Mutating a minibinder against a CutA homolog

The target is the protein CutA homolog from Hexacorallia.

Target sequence: MADNSGCGVYSACFITCPNMETAKALARSVVEENIAACVNLIPGITSVYMYEKKFQEDSEVLMMVKTRSSRVPHLVEYIKKNHPYDVPEIISTPIEQGNPAYLSWIGENVPR

Starting binder sequence: SPKKAIPFEVKVINKNGEEVEATVFITKDEETGLYKITILLEGRIFYGVFAIKLKDLNSLSKEEAQRILDELQQ

Backbone model:
């Protein structure tokens, strides 16, 4: 059995967007630029936080980006430049394991 | 993000000569005094940093939006 499936060769990255239009534009761009293999867009999220001592509940869209872990810094820099927020939410986690055919497909679509 | 730009819509002319609606976000970099302007148009995103005089962060005239879009598409 190959044990490298949990080594973080591939990552899932989460990015919050103000609306579906922004999320779709960013998703298209990162796939076209070979920064990501696939992006899932999850509408209807509520972001809850405190800002300037006031409780906030914003309706937003969540991007789940699948890419090579080695490309995550490039994805982060791309989103920082292109995202309409000053401090966009961009976090990532390594994919520990998954369907090997799907993971291989990520690698075929994203250069090292 | 704790600071979130509020989008607004403006009409612009696309590269095919058609009048279309664009979504615009404006943020100001307080350190430089420059404005980051982000335009969503027909599923694409364009951005640039500008030293321009703006009345507020929530509107642009059609003429201002068109000039900015034309520059970003060069």
């Amino acid at each position: 059995m190959a044990d490298n499936s949990g080594c973080g060769v591939y990552s899932a990255c989460f990015i919050t967007c103000p609306n579906m239009e922004t999320a779709k534009a960013l998703a298209r761009s990162v796939v076209e630029e070979n920064i990501a293999a696939c992006v899932n867009l999850i509408p209807g999220i509520t972001s809850v936080y405190m800002y300037e001592k006031k409780f906030q509940e914003d309706s937003e869209v969540l991007m789940m980006v699948k890419t090579r872990s080695s490309r995550v810094p490039h994805l982060v820099e791309y989103i920082k430049k292109n995202h309409p927020y000053d401090v966009p939410e961009i976090i990532s986690t390594p994919i520990e394991q998954g369907n090997p055919a799907y993971l291989s497909w990520i690698g075929e679509n994203v250069p090292r | 993000s704790p600071k979130k730009a509020i989008p607004f819509e403006v009409k612009v002319i696309n590269k095919n000569g058609e009048e279309v609606e664009a979504t615009v976000f404006i943020t100001k970099d307080e350190e430089t005094g420059l404005y980051k302007i982000t335009i969503l148009l027909e599923g694409r995103i364009f951005y640039g940093v500008f030293a321009i005089k703006l009345k507020d962060l929530n509107s642009l005239s059609k003429e201002e939006a068109q000039r900015i879009l034309d520059e970003l598409q060069q």

All structures and all gains or losses in binding are computed predictions, untested by experiment.

Trial 1 makes F25->Y in the binder's second strand, and the design is expected to bind about as well as the start, which remains the baseline. F25 rests against the target's loop prolines P18 and P84. Tyrosine keeps the aromatic ring and adds a hydroxyl, but the variant cannot be placed reliably, so its contacts are unknown.

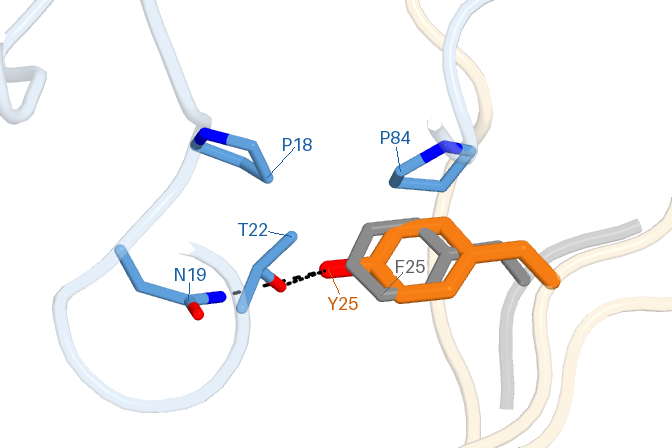
Binder F25->Y near target P18, N19, T22 and P84, with the old side chain gray, the new one orange and target residues blue. The close-ups each come from a single predicted structure, whose polar contacts are dashed; the text counts only contacts that most of the models share.

Trial 2, K4->N in the binder's N-terminal loop, is expected to give a weaker binder and is dropped. The lysine forms salt bridges with target D58 and E60, hydrogen bonds to Y49 and lies against Y49 and Y85. The new pose is uncertain, but a short, neutral asparagine cannot pair charges with those acids, which may explain the loss.

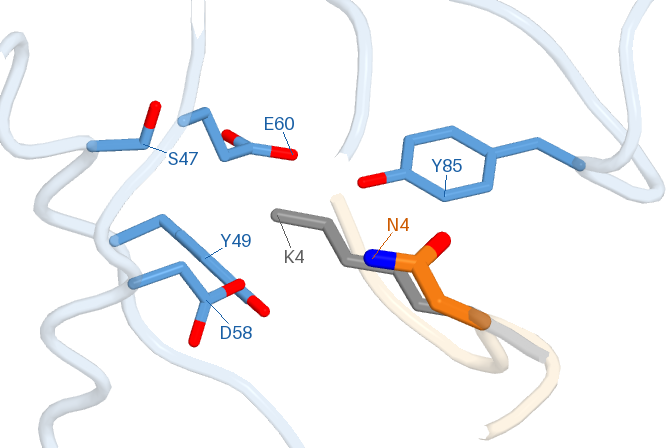
Binder K4->N with target S47, Y49, D58, E60 and Y85.

Trial 3 pairs F25->L with R44->E in the binder's fourth strand. By the model, this design is less likely to bind, so the baseline stands. Leucine removes the ring that met the target's prolines. Binder R44 forms a salt bridge with target E32 while touching the like-charged R28, and glutamate would reverse both charge relationships. With no dependable pose, and both mutations made together, neither can be singled out.

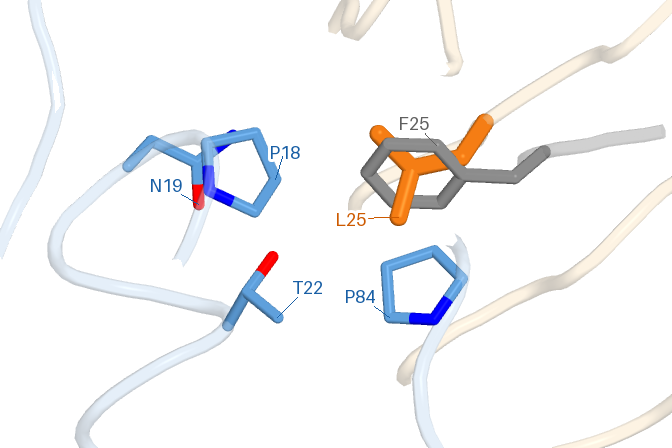
Binder F25->L with target P18, N19, T22 and P84.

Trial 4 makes Y47->S in the binder's fourth strand. The result is expected to be a far stronger binder and becomes the baseline. Tyrosine lay against target K81 and N82 at the end of a helix, whereas serine touches N82 and hydrogen bonds to its backbone. The small side chain probably lets the strand settle where the bulky ring fitted poorly.

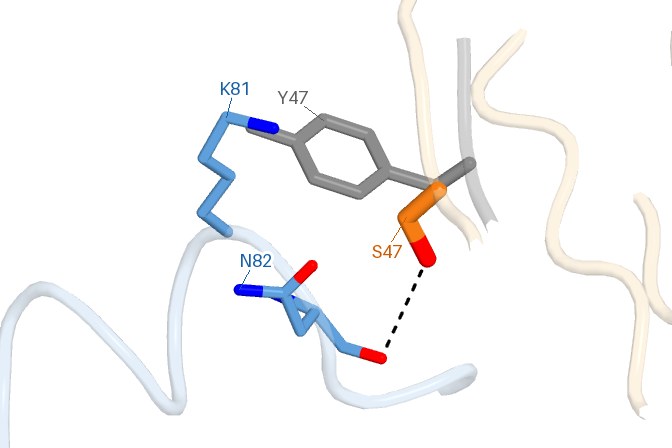
Binder Y47->S beside target K81 and N82.

Trial 5 combines K3->R in the binder's N-terminal loop with T27->A in its second strand. The model finds binding about equally likely, and neither is kept. Arginine preserves the lysine's contact with target Y51 and adds a salt bridge to D86. Alanine rests on target D86, where threonine only grazed P84 and D86. These added contacts bring no evident net benefit.

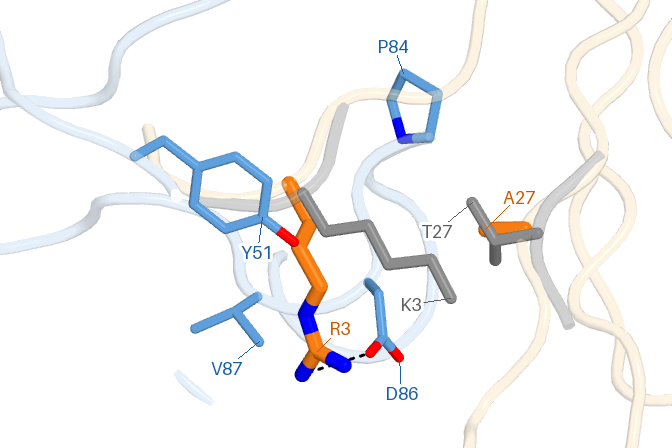
Binder K3->R and T27->A with target Y51, P84, D86 and V87.

In trial 6, the binder's K3->G leaves expected binding strength about the same, and the baseline stays. Glycine gives up the contact with target Y51 but makes a backbone-to-backbone hydrogen bond with D86. Meanwhile binder T27 settles on target D86, and binder K4 stops leaning on target Y49. The side chain at position 3 appears dispensable.

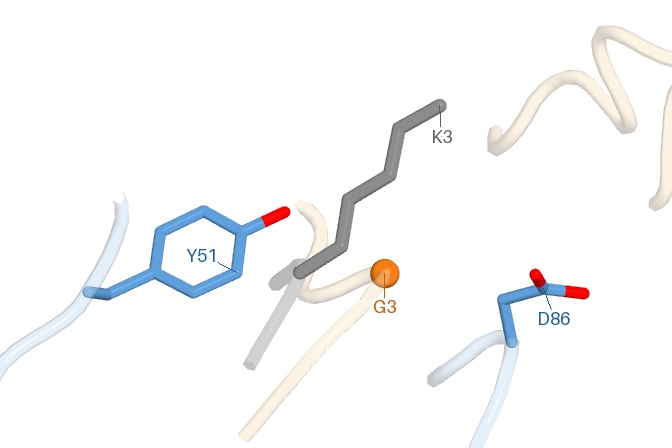
Binder K3->G near target Y51 and D86.

Trial 7 introduces A5->F in the binder's N-terminal loop and L40->N in its third strand. A far weaker binder is expected, and both are discarded. A5 only brushed target P84 and Y85, while L40 sat against the target's helical E21 and T22. Crowding by phenylalanine or loss of nonpolar packing could be responsible, but the modelled complex is too uncertain to tell.

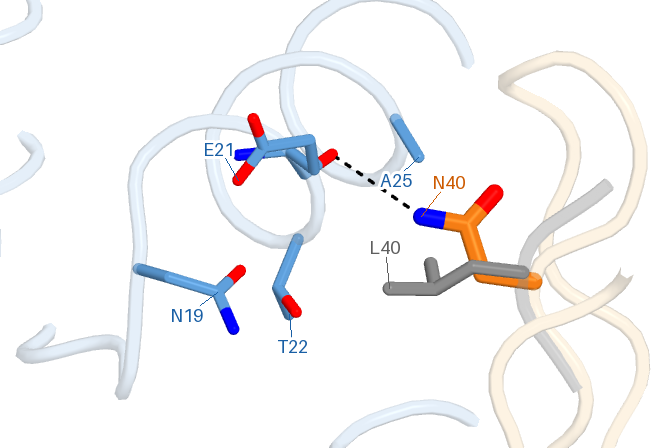
Binder L40->N with target N19, E21, T22 and A25.

Trial 8 makes the single binder mutation L40->S, which is less likely to bind, by the model, and is not kept. Serine hydrogen bonds to target E21 but loses the leucine's packing against E21 and T22. The polar contact seems a poor exchange for a nonpolar side chain covering this part of the helix.

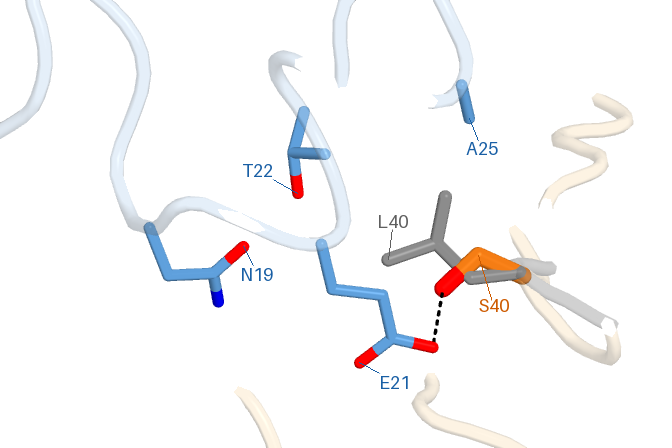
Binder L40->S with target N19, E21, T22 and A25.

With trial 9, D29->Q in the binder's second strand, a stronger binder is expected, and the mutation joins the baseline. Aspartate had no lasting target contact, and glutamine only just reaches target D86. Removing a negative charge near that acid may ease repulsion. The binder's N-terminus also rearranges: S1 gains hydrogen bonds to target D58 and E60, while binder K4 lets go of target Y49 and E60, so the cause is not clear-cut.

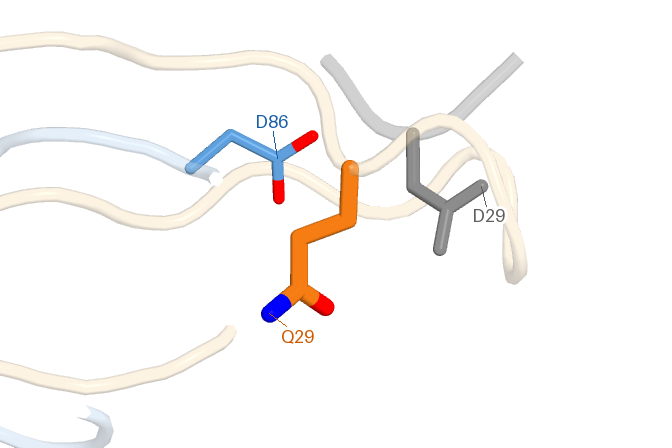
Binder D29->Q beside target D86.

Trial 10 makes T38->Y in the binder's third strand and I45->M in its fourth. The model makes this design much less likely to bind, and it is set aside. T38 fitted against target P84, and I45 against the target's helical A25 and L26. Tyrosine adds bulk and methionine replaces a branched side chain with a flexible one. Either could disturb the fit, and no trustworthy pose is available.

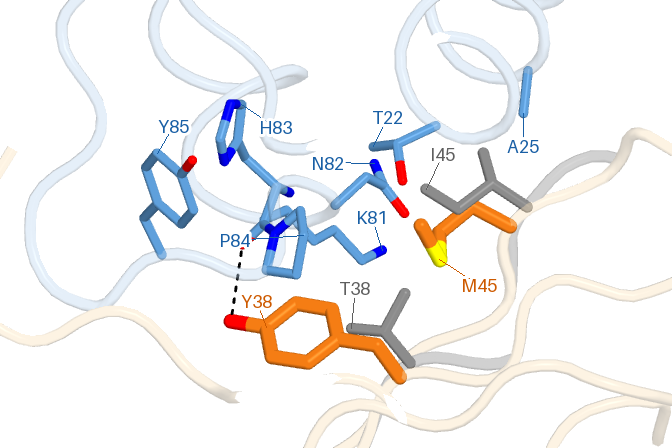
Binder I45->M and T38->Y with target T22, A25 and K81 through Y85.

Trial 11 joins L40->A to G43->E in a nearby binder loop, is expected to yield a much weaker binder, and is not carried forward. Alanine still touches target E21 but loses T22. Glutamate forms a salt bridge with target R28, where glycine skimmed A25 and R28. Binder K4 regains its salt bridge to target E60 as binder S1 loses its hydrogen bonds. Reduced packing, loss of the flexible glycine, or both may outweigh the new charge pairs.

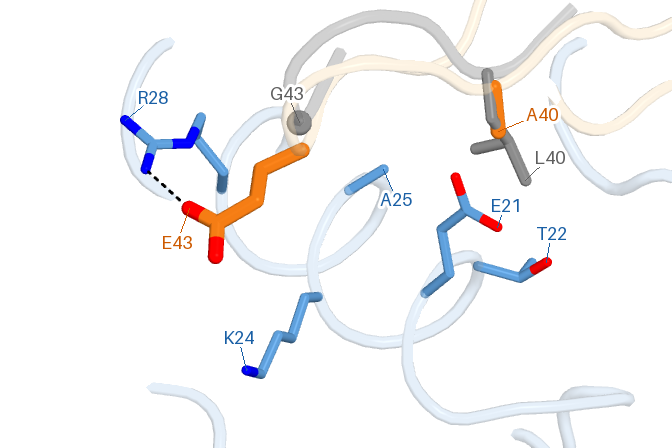
Binder L40->A and G43->E with target E21, T22, K24, A25 and R28.

Trial 12 makes G43->I alone in the binder. Binding is far less likely, by the model, so the baseline holds. Isoleucine lies against target R28, and binder S1 picks up contact with target E89, gains that do not explain the result. The loop may need a backbone shape that glycine adopts easily and a beta-branched residue resists.

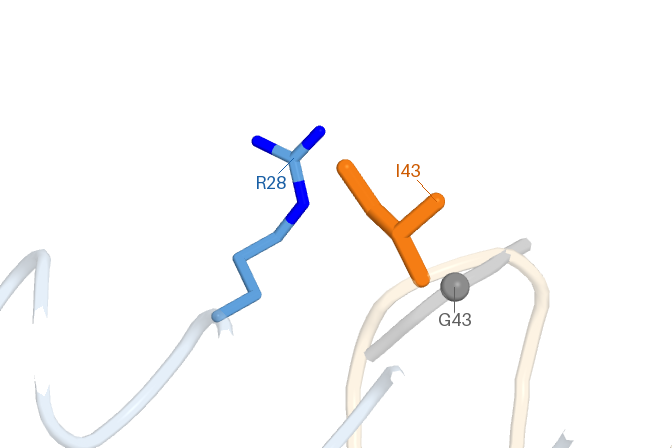
Binder G43->I beside target R28.

Trial 13 combines E9->K in the binder's first strand with T27->A. This design is expected to be a stronger binder, and both mutations enter the baseline. E9 had no persistent contact, whereas lysine forms a salt bridge with target E21. Alanine gives up the threonine's hydrogen bond to the target's P84 backbone and only grazes P84 and D86. The backbone of binder E30 gains a hydrogen bond to target D86, while binder K36 loses one to target K81. The charge reversal is a plausible cause, though no trial isolates it.

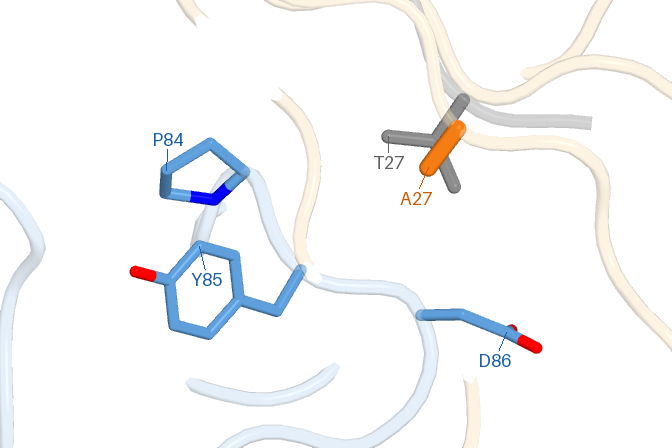
Binder T27->A with target P84, Y85 and D86.

In trial 14, the binder's R44->G is about as likely to bind as the baseline, by the model, and is not adopted. Glycine loses the salt bridge to target E32 and the contact with R28, leaving a faint touch on A25. The arginine's attraction to E32 and repulsion from R28 may roughly cancel.

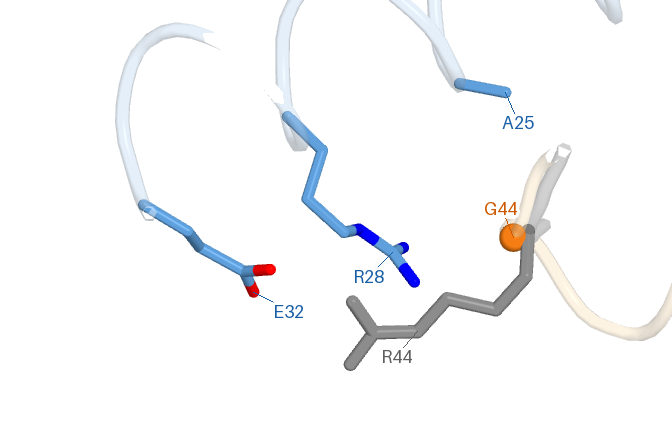
Binder R44->G with target A25, R28 and E32.

Trial 15, T38->H, is expected to make a far weaker binder and is rejected. Threonine simply rested on target P84, while histidine presses against N82, H83 and P84 and hydrogen bonds to the backbones of N82 and H83. Other hydrogen bonds appear too, but binder Q29 and E30 lose their contacts with target D86, and binder K36 loses its bond to target H83. The larger ring may wedge the binder away from this loop.

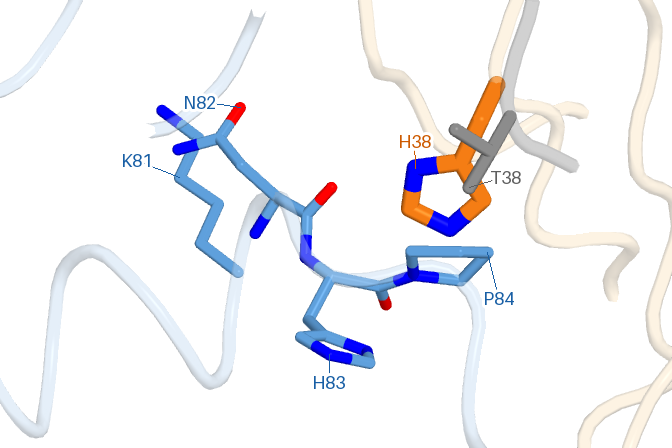
Binder T38->H with target K81, N82, H83 and P84.

Trial 16 makes K36->Y and T38->M, both in the binder's third strand. By the model, the design is far less likely to bind, and neither is retained. K36 hydrogen bonded to the target backbone at K80, H83 and Y85, a job suited to an ammonium group and hard for tyrosine to copy. Methionine puts a longer side chain beside target P84. The pose is unresolved, and either mutation could account for the loss.

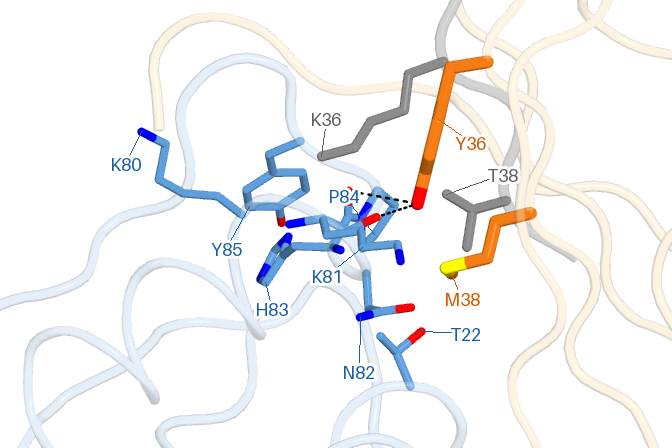
Binder K36->Y and T38->M with target T22 and K80 through Y85.

From trial 17, T38->W, a much weaker binder is expected, leaving the baseline unchanged. Tryptophan keeps contact with target P84, reaches H83 and hydrogen bonds to the N82 and H83 backbones. As with histidine, binder Q29 and E30 lose target D86, and here binder K36 trades its bond to target K80 for one to K81. Every larger residue tried at position 38 accompanies a large predicted loss, suggesting that space is tight.

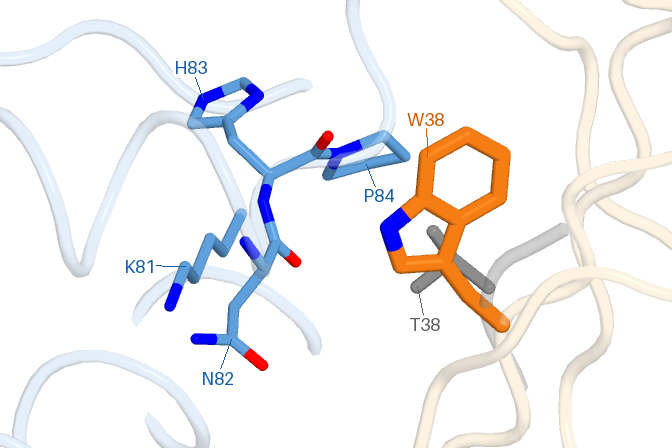
Binder T38->W with target K81, N82, H83 and P84.

Trial 18 makes S1->H at the binder's N-terminus, with little change in expected binding strength, so serine stays. In the baseline it holds no stable contact. The histidine residue hydrogen bonds through its backbone to target Y49 and D58, bonds to the V87 backbone and lies against Y85 and E89. Contacts made by a mobile chain end may be worth little.

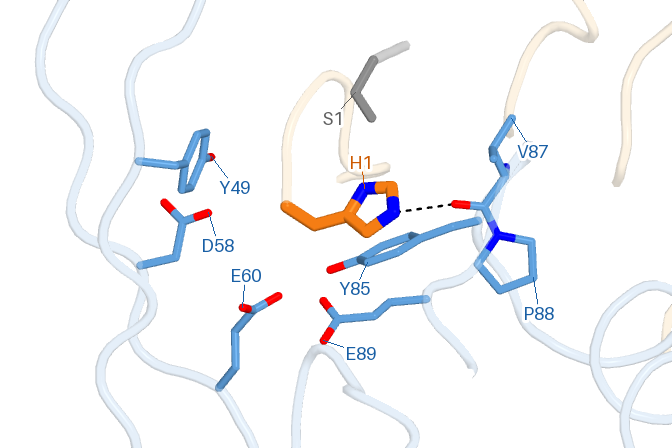
Binder S1->H, with the old binder laid onto the new pose, near target Y49, D58, E60, Y85, V87, P88 and E89.

The best design overall comes from trial 13. It carries E9->K, T27->A, D29->Q and Y47->S, and is expected to be a far stronger binder than the start.

Final binder sequence: SPKKAIPFKVKVINKNGEEVEATVFIAKQEETGLYKITILLEGRIFSGVFAIKLKDLNSLSKEEAQRILDELQQ

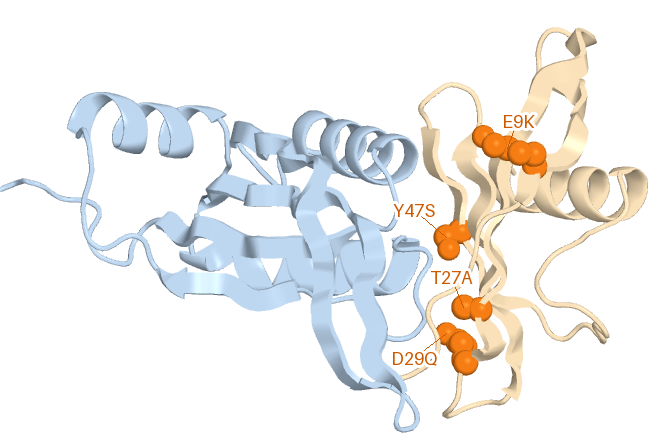
The whole final complex, with the target pale blue, the binder pale orange and side chains that differ from the start as orange spheres.

The predictions favor a binder whose sheet fits closely against the target's K80 to D86 segment. That means a small serine at binder position 47 beside target K81 and N82, a compact threonine at 38 against target P84, and a lysine at 36 to bond with the target backbone. Nonpolar packing comes from binder F25 on target P18 and P84, binder L40 on target E21 and T22, and binder I45 on target A25 and L26. Tyrosine appears tolerated at 25, while positions 36 and 45 were never changed alone.

The predictions also favor respecting the target's acids, with binder K4 facing target D58 and E60, binder K9 joining T23 at target E21, and a neutral residue at binder position 29 near target D86. Binder positions 1, 3 and 44 tolerate the changes tried. The things to avoid in the binder are bulk at 38 or 47, small or polar replacements for L40, and loss of K4 or G43, since extra contacts seem not to compensate for a poorer fit.